The surface this binder covers is mostly β-strand, with a few adjoining loops, and mixes aromatic and aliphatic side chains with polar ones. It belongs to a YmaF family protein from Eubacteriales, and the sequence may be just one domain of that protein.

Target: MYARNKQPDHDQRPHVHEYRNETSVDDRHRHRMEGITGPVVQVGNSHIHYLCGSTSFDDGHRHFYTDYTGPARYSRDDSHFHEYNGYVAHAGDPLHVHKYHDKTGPAIYSHFY

The binder is a nanobody of 121 residues, numbered sequentially along the chain rather than by an antibody scheme.

Starting binder: QVQLQESGGGLVQPGGSLRLSCAASGRTIGNYDASWFRQAPGKEREFVAVAFRIGGATFYADSVQGRFTVSRDDAKNTVYLQMNSLKPEDTAVYYCAINRRTRSGIQIFYWGQGTQVTVSA

Predicted starting complex, target first:
């Protein structure tokens, strides 16, 4: 699962990430996805987050989505982000899906509870 | 062949509570995310809550955060929605759903029949 990551991600302070992307164009339109991920979910020696929500209202409808990010990917300054990709749920007339593939923003620790 | 059957709906006064159950058959729910959606008359079906298959994580629509609690009992193949502090705007048909991704990444949803929740004085 996480065989490429040499450094364990065990000290995972509570945090979330912002995400924002546009889907693929399908059925002559696209949607925006944006929101805040769920909290840290530890998986093996790394962590992931959940995405859940609805797209923007375009072409008379929205699409639901639920997904899991990939593991933390660290930048040179020790900040990290997560990649995510998939398809939104079927919706619209005719019924269709859109693909997405993007990266979260950096970790947000400051809203601690 | 997956089948989902909701129960526990009914009429309740504002401020009251209800607990919905969703019994699954045909497949075990352990490898699926389990969700609740609702649809009020004249409105689109909207997301309410999800119990993810990993880590015991849950996620809620803003309109129900702090009032509703989703849970799952994989051993009983059942999903629950505890609804507290109910408001008239919670009136809707509530649907249970489970979903997984195909190898190509398409989300496959299986839907229940729905159970009516009515919140009125």
């Amino acid at each position: 699962m996480y065989a490429r990551n040499k450094q364990p991600d065990h000290d995972q302070r509570p945090h979330v990430h912002e995400y924002r992307n546009e889907t693929s164009v399908d059925d002559r339109h696209r949607h925006r996805m944006e929101g805040i991920t769920g909290p840290v979910v530890q998986v093996g020696n790394s962590h992931i987050h959940y995405l859940c929500g609805s797209t923007s209202f375009d072409d008379g409808h929205r699409h639901f989505y639920t997904d899991y990010t990939g593991p933390a990917r660290y930048s040179r300054d020790d900040s990290h982000f997560h990649e995510y990709n998939g398809y939104v749920a079927h919706a619209g007339d005719p019924l269709h899906v859109h693909k997405y593939h993007d990266k979260t923003g950096p970790a947000i620790y400051s809203h601690f509870y | 062949q997956v089948q989902l059957q909701e129960s526990g709906g009914g009429l309740v006064q504002p401020g009251g509570s209800l607990r919905l159950s969703c019994a699954a058959s045909g497949r075990t729910i352990g490898n699926y995310d389990a969700s609740w959606f609702r649809q009020a008359p004249g409105k689109e079906r909207e997301f309410v809550a999800v119990a993810f298959r990993i880590g015991g994580a849950t996620f809620y629509a803003d309109s129900v955060q702090g009032r509703f609690t989703v849970s799952r009992d994989d051993a009983k193949n059942t999903v629950y929605l505890q609804m507290n502090s109910l408001k008239p705007e919670d009136t809707a048909v509530y649907y249970c759903a489970i979903n997984r991704r195909t190898r190509s990444g398409i989300q496959i949803f299986y839907w229940g029949q729905g159970t009516q929740v009515t919140v009125s004085a």

Every structure and binding change here is computed, and none is measured in the lab. All mutations are in the binder. Each mutant is made from, and compared with, the parent sequence, meaning the best design so far.

Problem: In which direction does R53K/R101F push predicted binding?

Solution: Steeply downward. In the parent sequence, R53 in CDR2 only grazes target Y68, while R101 in CDR3 forms a salt bridge with target D67. The mutant cannot be placed reliably on the target. Phenylalanine has no charge to pair with D67, which may matter, but the two mutations cannot be judged separately.

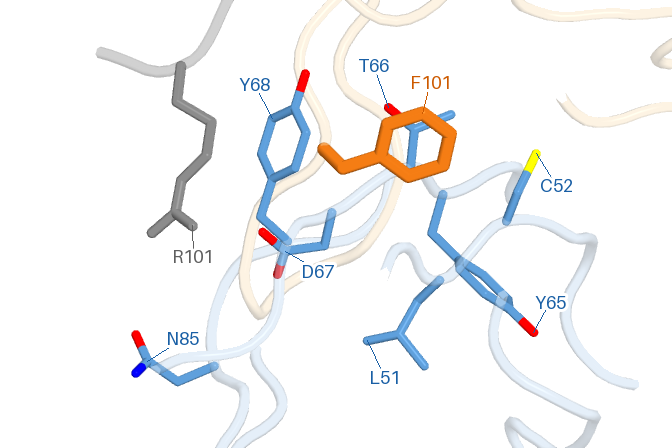
R101F, laid onto the parent's pose near target T66, D67 and N85, with the old side chain gray, the new one orange and target residues blue. Only one of the repeated predictions is pictured each time, with dashes for its possible hydrogen bonds; a bond that most other predictions lack is treated as absent in the text.

Problem: Is R53P likely to reinforce the interaction?

Solution: No, it is likely left about as it is. Proline gives up a faint contact with target Y68 and makes no lasting one of its own. Binder D33 and F52 also leave Y68, but D33 finds a hydrogen bond to target T66. The arginine side chain seems to contribute little direct contact here. The parent sequence stays.

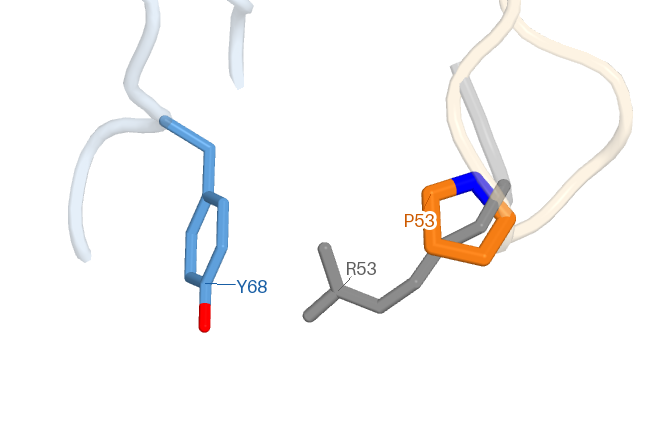
R53P beside target Y68.

Problem: Where does I106V stand relative to the parent sequence in predicted binding?

Solution: Far ahead, and it becomes the new parent sequence. Both isoleucine and valine at this CDR3 position rest against target Y87. Elsewhere, binder F52 reaches target C52 and binder R101 gains a hydrogen bond to target N85, while binder Q107 loses one to target T66. Valine is a carbon smaller and may let the loop settle better, though the contacts do not fully explain so large a gain.

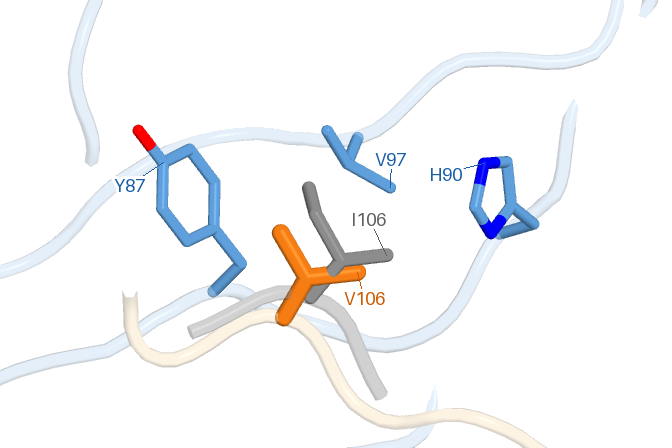
I106V with target Y87, H90 and V97.

Problem: How would you characterise the predicted effect of V50A/F52G on binding?

Solution: Favourable, and both mutations are carried forward. In CDR2, F52 lies against target Y50, C52 and Y68, whereas glycine hardly meets this surface. Yet binder A50 now packs against target Y50, where valine only brushed target C52. Binder D33 also reaches target Y50, and binder E44 forms a salt bridge with target R62. Removing bulk may give the target's tyrosine room, but this mutant alone cannot divide the credit.

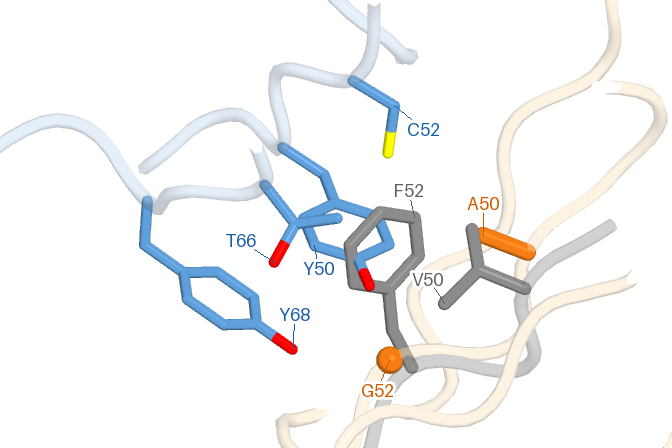
V50A/F52G with target Y50, C52 and Y68.

Problem: On a budget limited to mutants predicted to improve binding, does Q107R qualify?

Solution: It qualifies, with a predicted rise in binding, and joins the parent sequence. Glutamine at this CDR3 position touches target Y65, T66, Y87 and A89. Arginine has fewer partners, but it keeps the packing and backbone hydrogen bond at target T66 and adds a salt bridge with target D67. Binder F59 also spreads onto target G38 and L51. Pairing a positive charge with the aspartate plausibly outweighs the lost contacts.

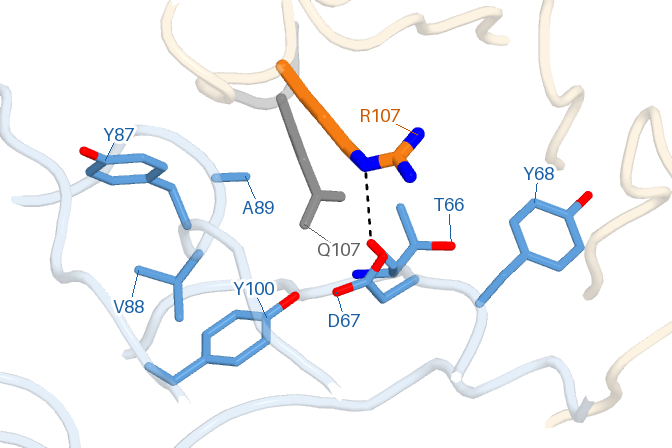
Q107R with target T66, D67, Y87 and A89.

Problem: Which way does F109R move predicted binding?

Solution: Downward. F109 in CDR3 sits against target F64 and A89, both nonpolar, and arginine only skims them. Framework residue F47 of the binder loses its contact with F64 too. This patch offers no negative charge, so it probably suits an aromatic ring better than a flexible, charged chain.

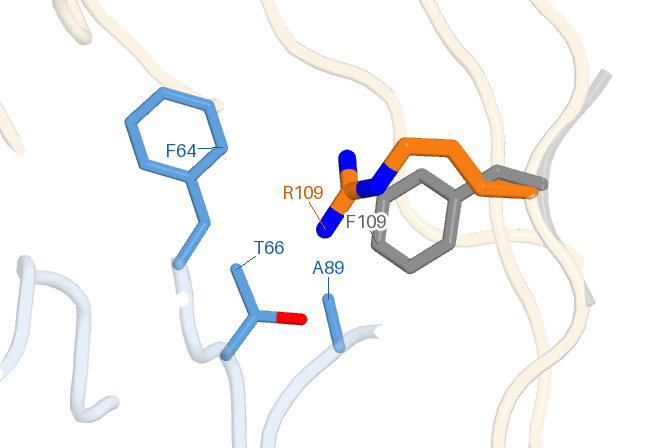
F109R with target F64, T66 and A89.

Problem: Is the interaction likely to be strengthened by G52F?

Solution: No, it is likely undermined. The restored ring packs against target Y50 and Y68, which glycine scarcely reaches. However, binder A50 loses target Y50, binder I54 loses target I48 and binder F59 loses target L51. Because alanine stays at position 50, this mutant isolates the benefit of glycine in the present parent sequence. A large side chain may make its own contacts at its neighbours' expense.

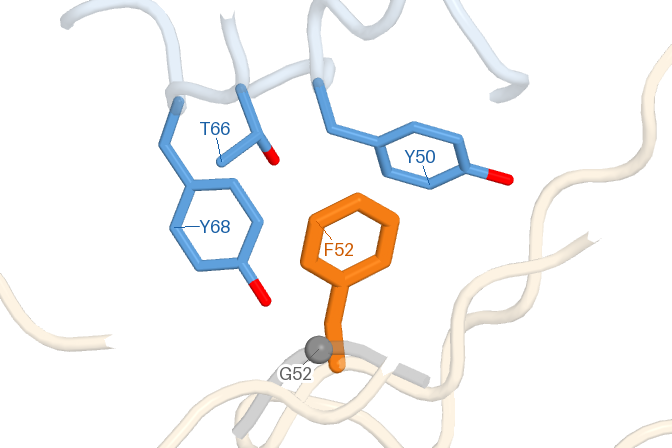
G52F with target Y50, T66 and Y68.

Problem: How does N99P compare with the parent sequence in modelled binding?

Solution: It falls far behind. Asparagine and proline alike make only marginal contact with target T66, so the direct contacts explain little. Binder F47, A57 and F59 lose packing on target F64, Y50 and L51 respectively, although other binder residues reach the first two. Proline restricts the backbone and lacks an amide hydrogen, so it may distort the base of CDR3.

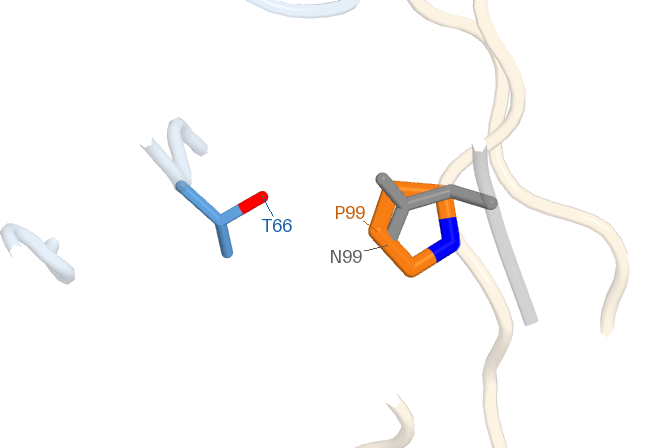
N99P beside target T66.

Problem: What effect is R53G predicted to have on binding?

Solution: A strongly unfavourable one. In this parent sequence, the backbone of R53 forms a hydrogen bond with target Y68, and glycine keeps it. Binder I54 nevertheless loses target I48, and binder F59 loses target L51. Since rigid proline is tolerated here in the starting design, the trouble may be glycine's flexibility loosening CDR2 more than the missing charge.

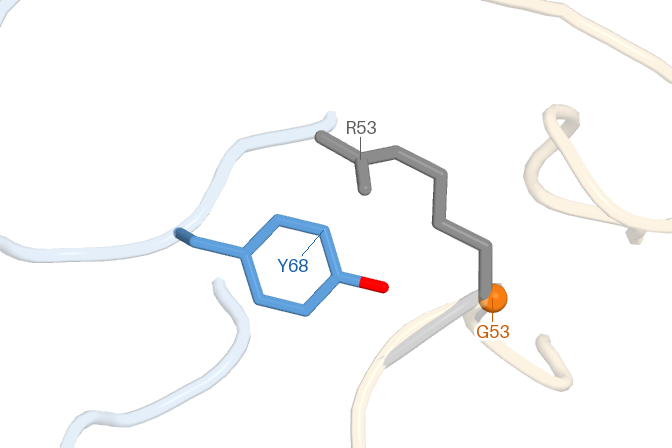
R53G beside target Y68.

Problem: If only predicted improvements are worth paying for, does T58Y qualify?

Solution: It does not, as predicted binding is about flat. Threonine at this CDR2 position lies at the fringe of target P39 and Y50, and the larger tyrosine still only grazes that area. Binder A57 gains target V41 and Y68, while binder F59 loses target G38 and Y50. The contacts appear to be reshuffled with no net benefit, and T58 stays.

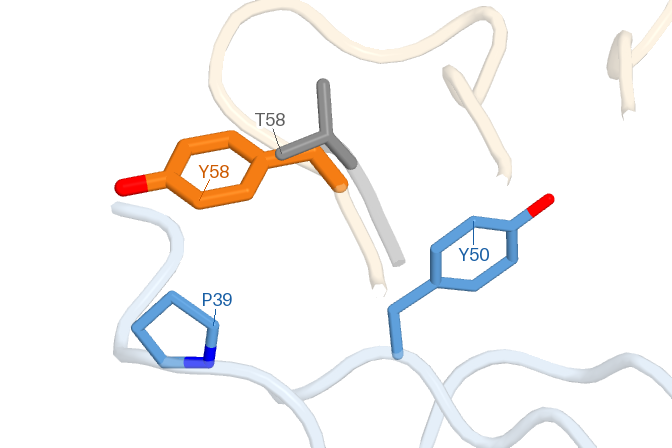
T58Y with target P39 and Y50.

Problem: In which direction does D33V shift computed binding?

Solution: Sharply downward. D33 in CDR1 both packs against target Y68 and forms a hydrogen bond with it. Valine does neither and makes only glancing contact with target Y50, while binder I54 trades target I48 for V41. A nonpolar side chain cannot accept a hydrogen bond from a tyrosine hydroxyl, which probably accounts for part of the loss.

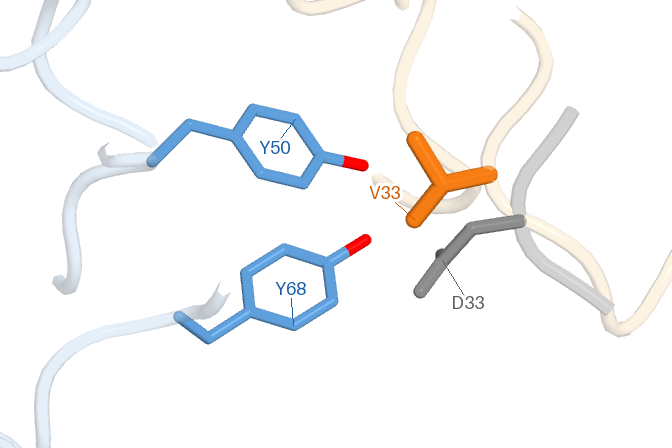
D33V with target Y50 and Y68.

Problem: Is G52W/I54L likely to reinforce binding?

Solution: No, it is likely to undermine it severely. Tryptophan fills the space at glycine, packing against target Y50 and C52 and forming a hydrogen bond to target T66. In the parent sequence, CDR2 residue I54 contacts target I48 and Y68, with a backbone hydrogen bond to Y68. Leucine moves both its packing and that bond to target Y50, and binder R53 loses its bond to Y68. The loop seems displaced, but either mutation could be responsible.

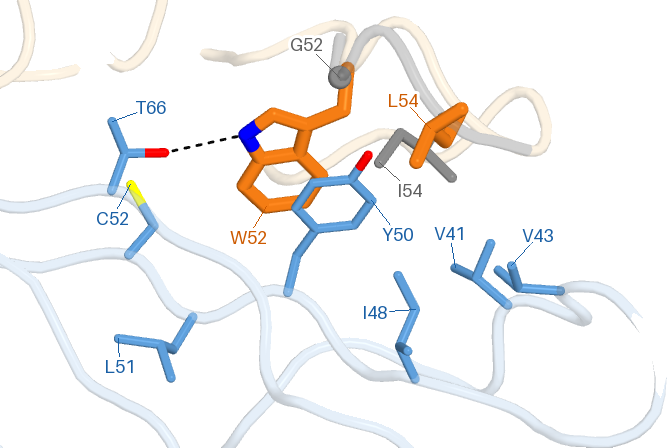
G52W/I54L with target I48, Y50, C52 and T66.

Problem: Where does I54N stand against the parent sequence in predicted binding?

Solution: Far behind. Isoleucine nestles against target I48 and Y68, but with asparagine no dependable binding arrangement emerges. Although similar in size, asparagine is polar, and it probably makes a poor partner for this greasy patch.

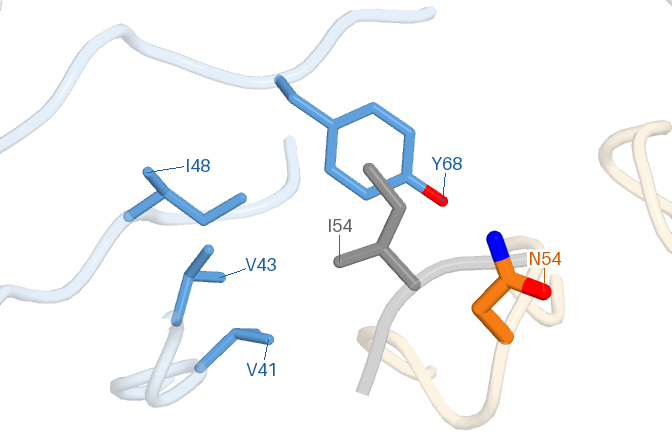
I54N, laid onto the parent's pose near target V41, V43, I48 and Y68.

Problem: How would you describe the computed effect of I54Q/G105L on binding?

Solution: Strongly unfavourable. The mutations replace I54, with its contacts to target I48 and Y68, and CDR3 residue G105, which only brushes target Y87. Again the binder's placement is too uncertain to read new contacts. The result with asparagine makes the polar glutamine a suspect, though the leucine cannot be cleared.

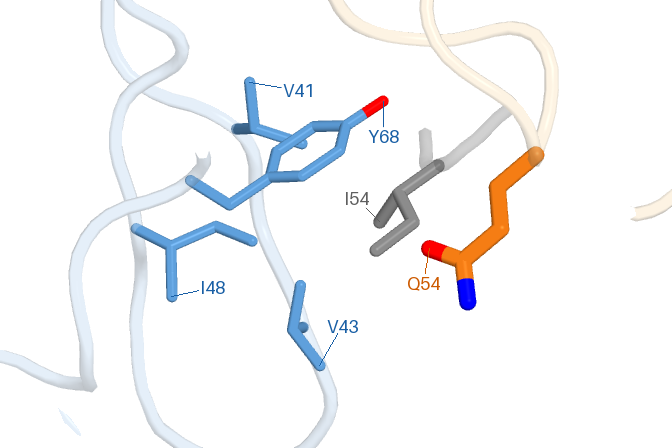
I54Q, laid onto the parent's pose near target V41, V43, I48 and Y68.

Problem: With funds only for mutants expected to bind better, does I54F qualify?

Solution: It does not, because predicted binding drops a long way. Phenylalanine keeps target I48 and Y68 and adds V41, but lacks the backbone hydrogen bond to Y68. Binder A50 also loses target Y50, and binder V106 loses target V97. Being hydrophobic is apparently not enough, and isoleucine's compact, branched shape may be what lets both side chain and backbone fit.

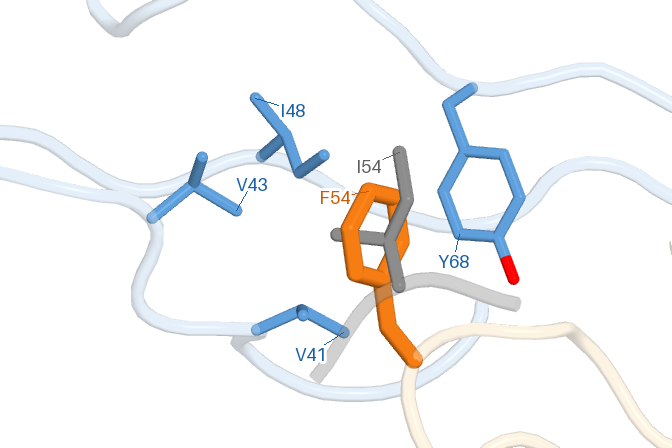
I54F with target V41, I48 and Y68.

Problem: Which way does D33N push predicted binding?

Solution: Downward, though less steeply than valine does. Asparagine has nearly the shape of aspartate, yet it gives up the hydrogen bond and packing with target Y68 and lies against target Y50 instead. Both replacements lose Y68, which suggests that the charged carboxylate is the better partner for it.

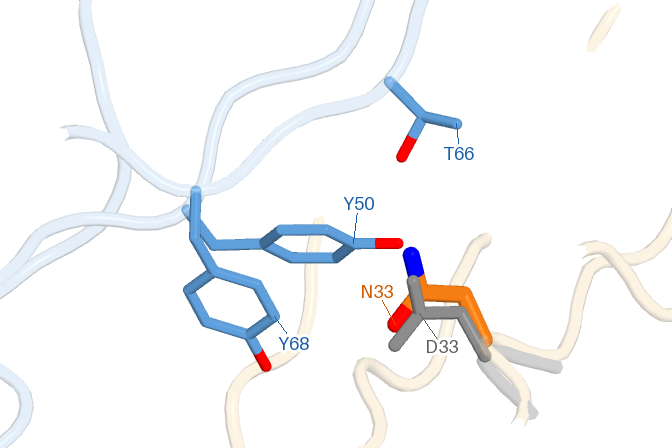
D33N with target Y50, T66 and Y68.

Problem: Is the interaction likely to be reinforced by G105Y?

Solution: No, it is likely much the same. Tyrosine packs against target Y87, which glycine hardly reaches. Meanwhile, binder R101 loses its salt bridge with target D67 and its hydrogen bond to the backbone of target N85. The gain and the losses may cancel, and the parent sequence keeps G105.

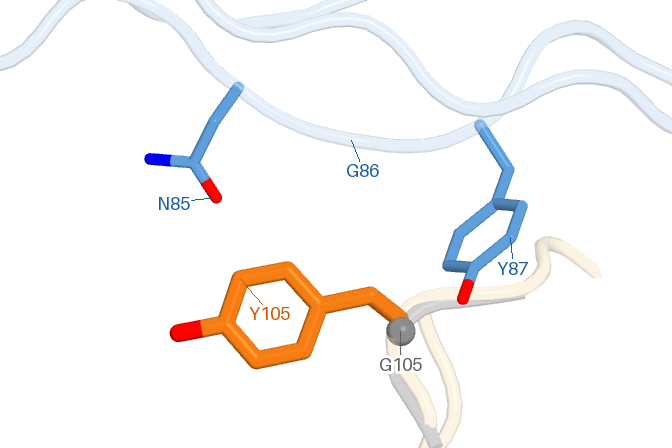
G105Y with target N85, G86 and Y87.

The best design overall is V50A/F52G/I106V/Q107R. It is predicted to bind far better than the starting nanobody, and its interface is modelled with confidence.

Final binder: QVQLQESGGGLVQPGGSLRLSCAASGRTIGNYDASWFRQAPGKEREFVAAAGRIGGATFYADSVQGRFTVSRDDAKNTVYLQMNSLKPEDTAVYYCAINRRTRSGVRIFYWGQGTQVTVSA

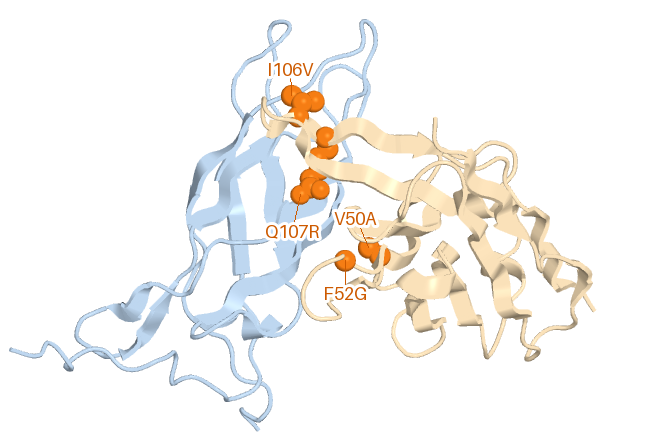
The final complex, with the target pale blue, the binder pale orange and the side chains that differ from the start as orange spheres.

The predictions favour a binder that covers this target's exposed rings with closely fitted side chains. Around target I48, Y50 and Y68, they favour isoleucine at binder position 54, aspartate at 33, and small residues at 50 and 52, with the glycine at 52 supported on its own. Binder F59 spans target T37, G38 and Y50 to C52, while binder F37, F47 and F109 gather around target F64. Of these phenylalanines only F109 is tested, and it fares better than arginine.

In CDR3, the predictions favour valine over isoleucine at 106, against target Y87 and V97, and arginine at 107, against target T66 and D67. Binder R101 also pairs with D67, though it is never mutated alone.

They disfavour bulk at binder position 52, polar or aromatic replacements at 54, loss of the carboxylate at 33 and arginine at 109. Glycine at 53 and proline at 99, which may upset loop shape, are also best avoided. Tyrosine at 58 or 105 brings no predicted gain, so fit appears to count for more on this surface than added bulk.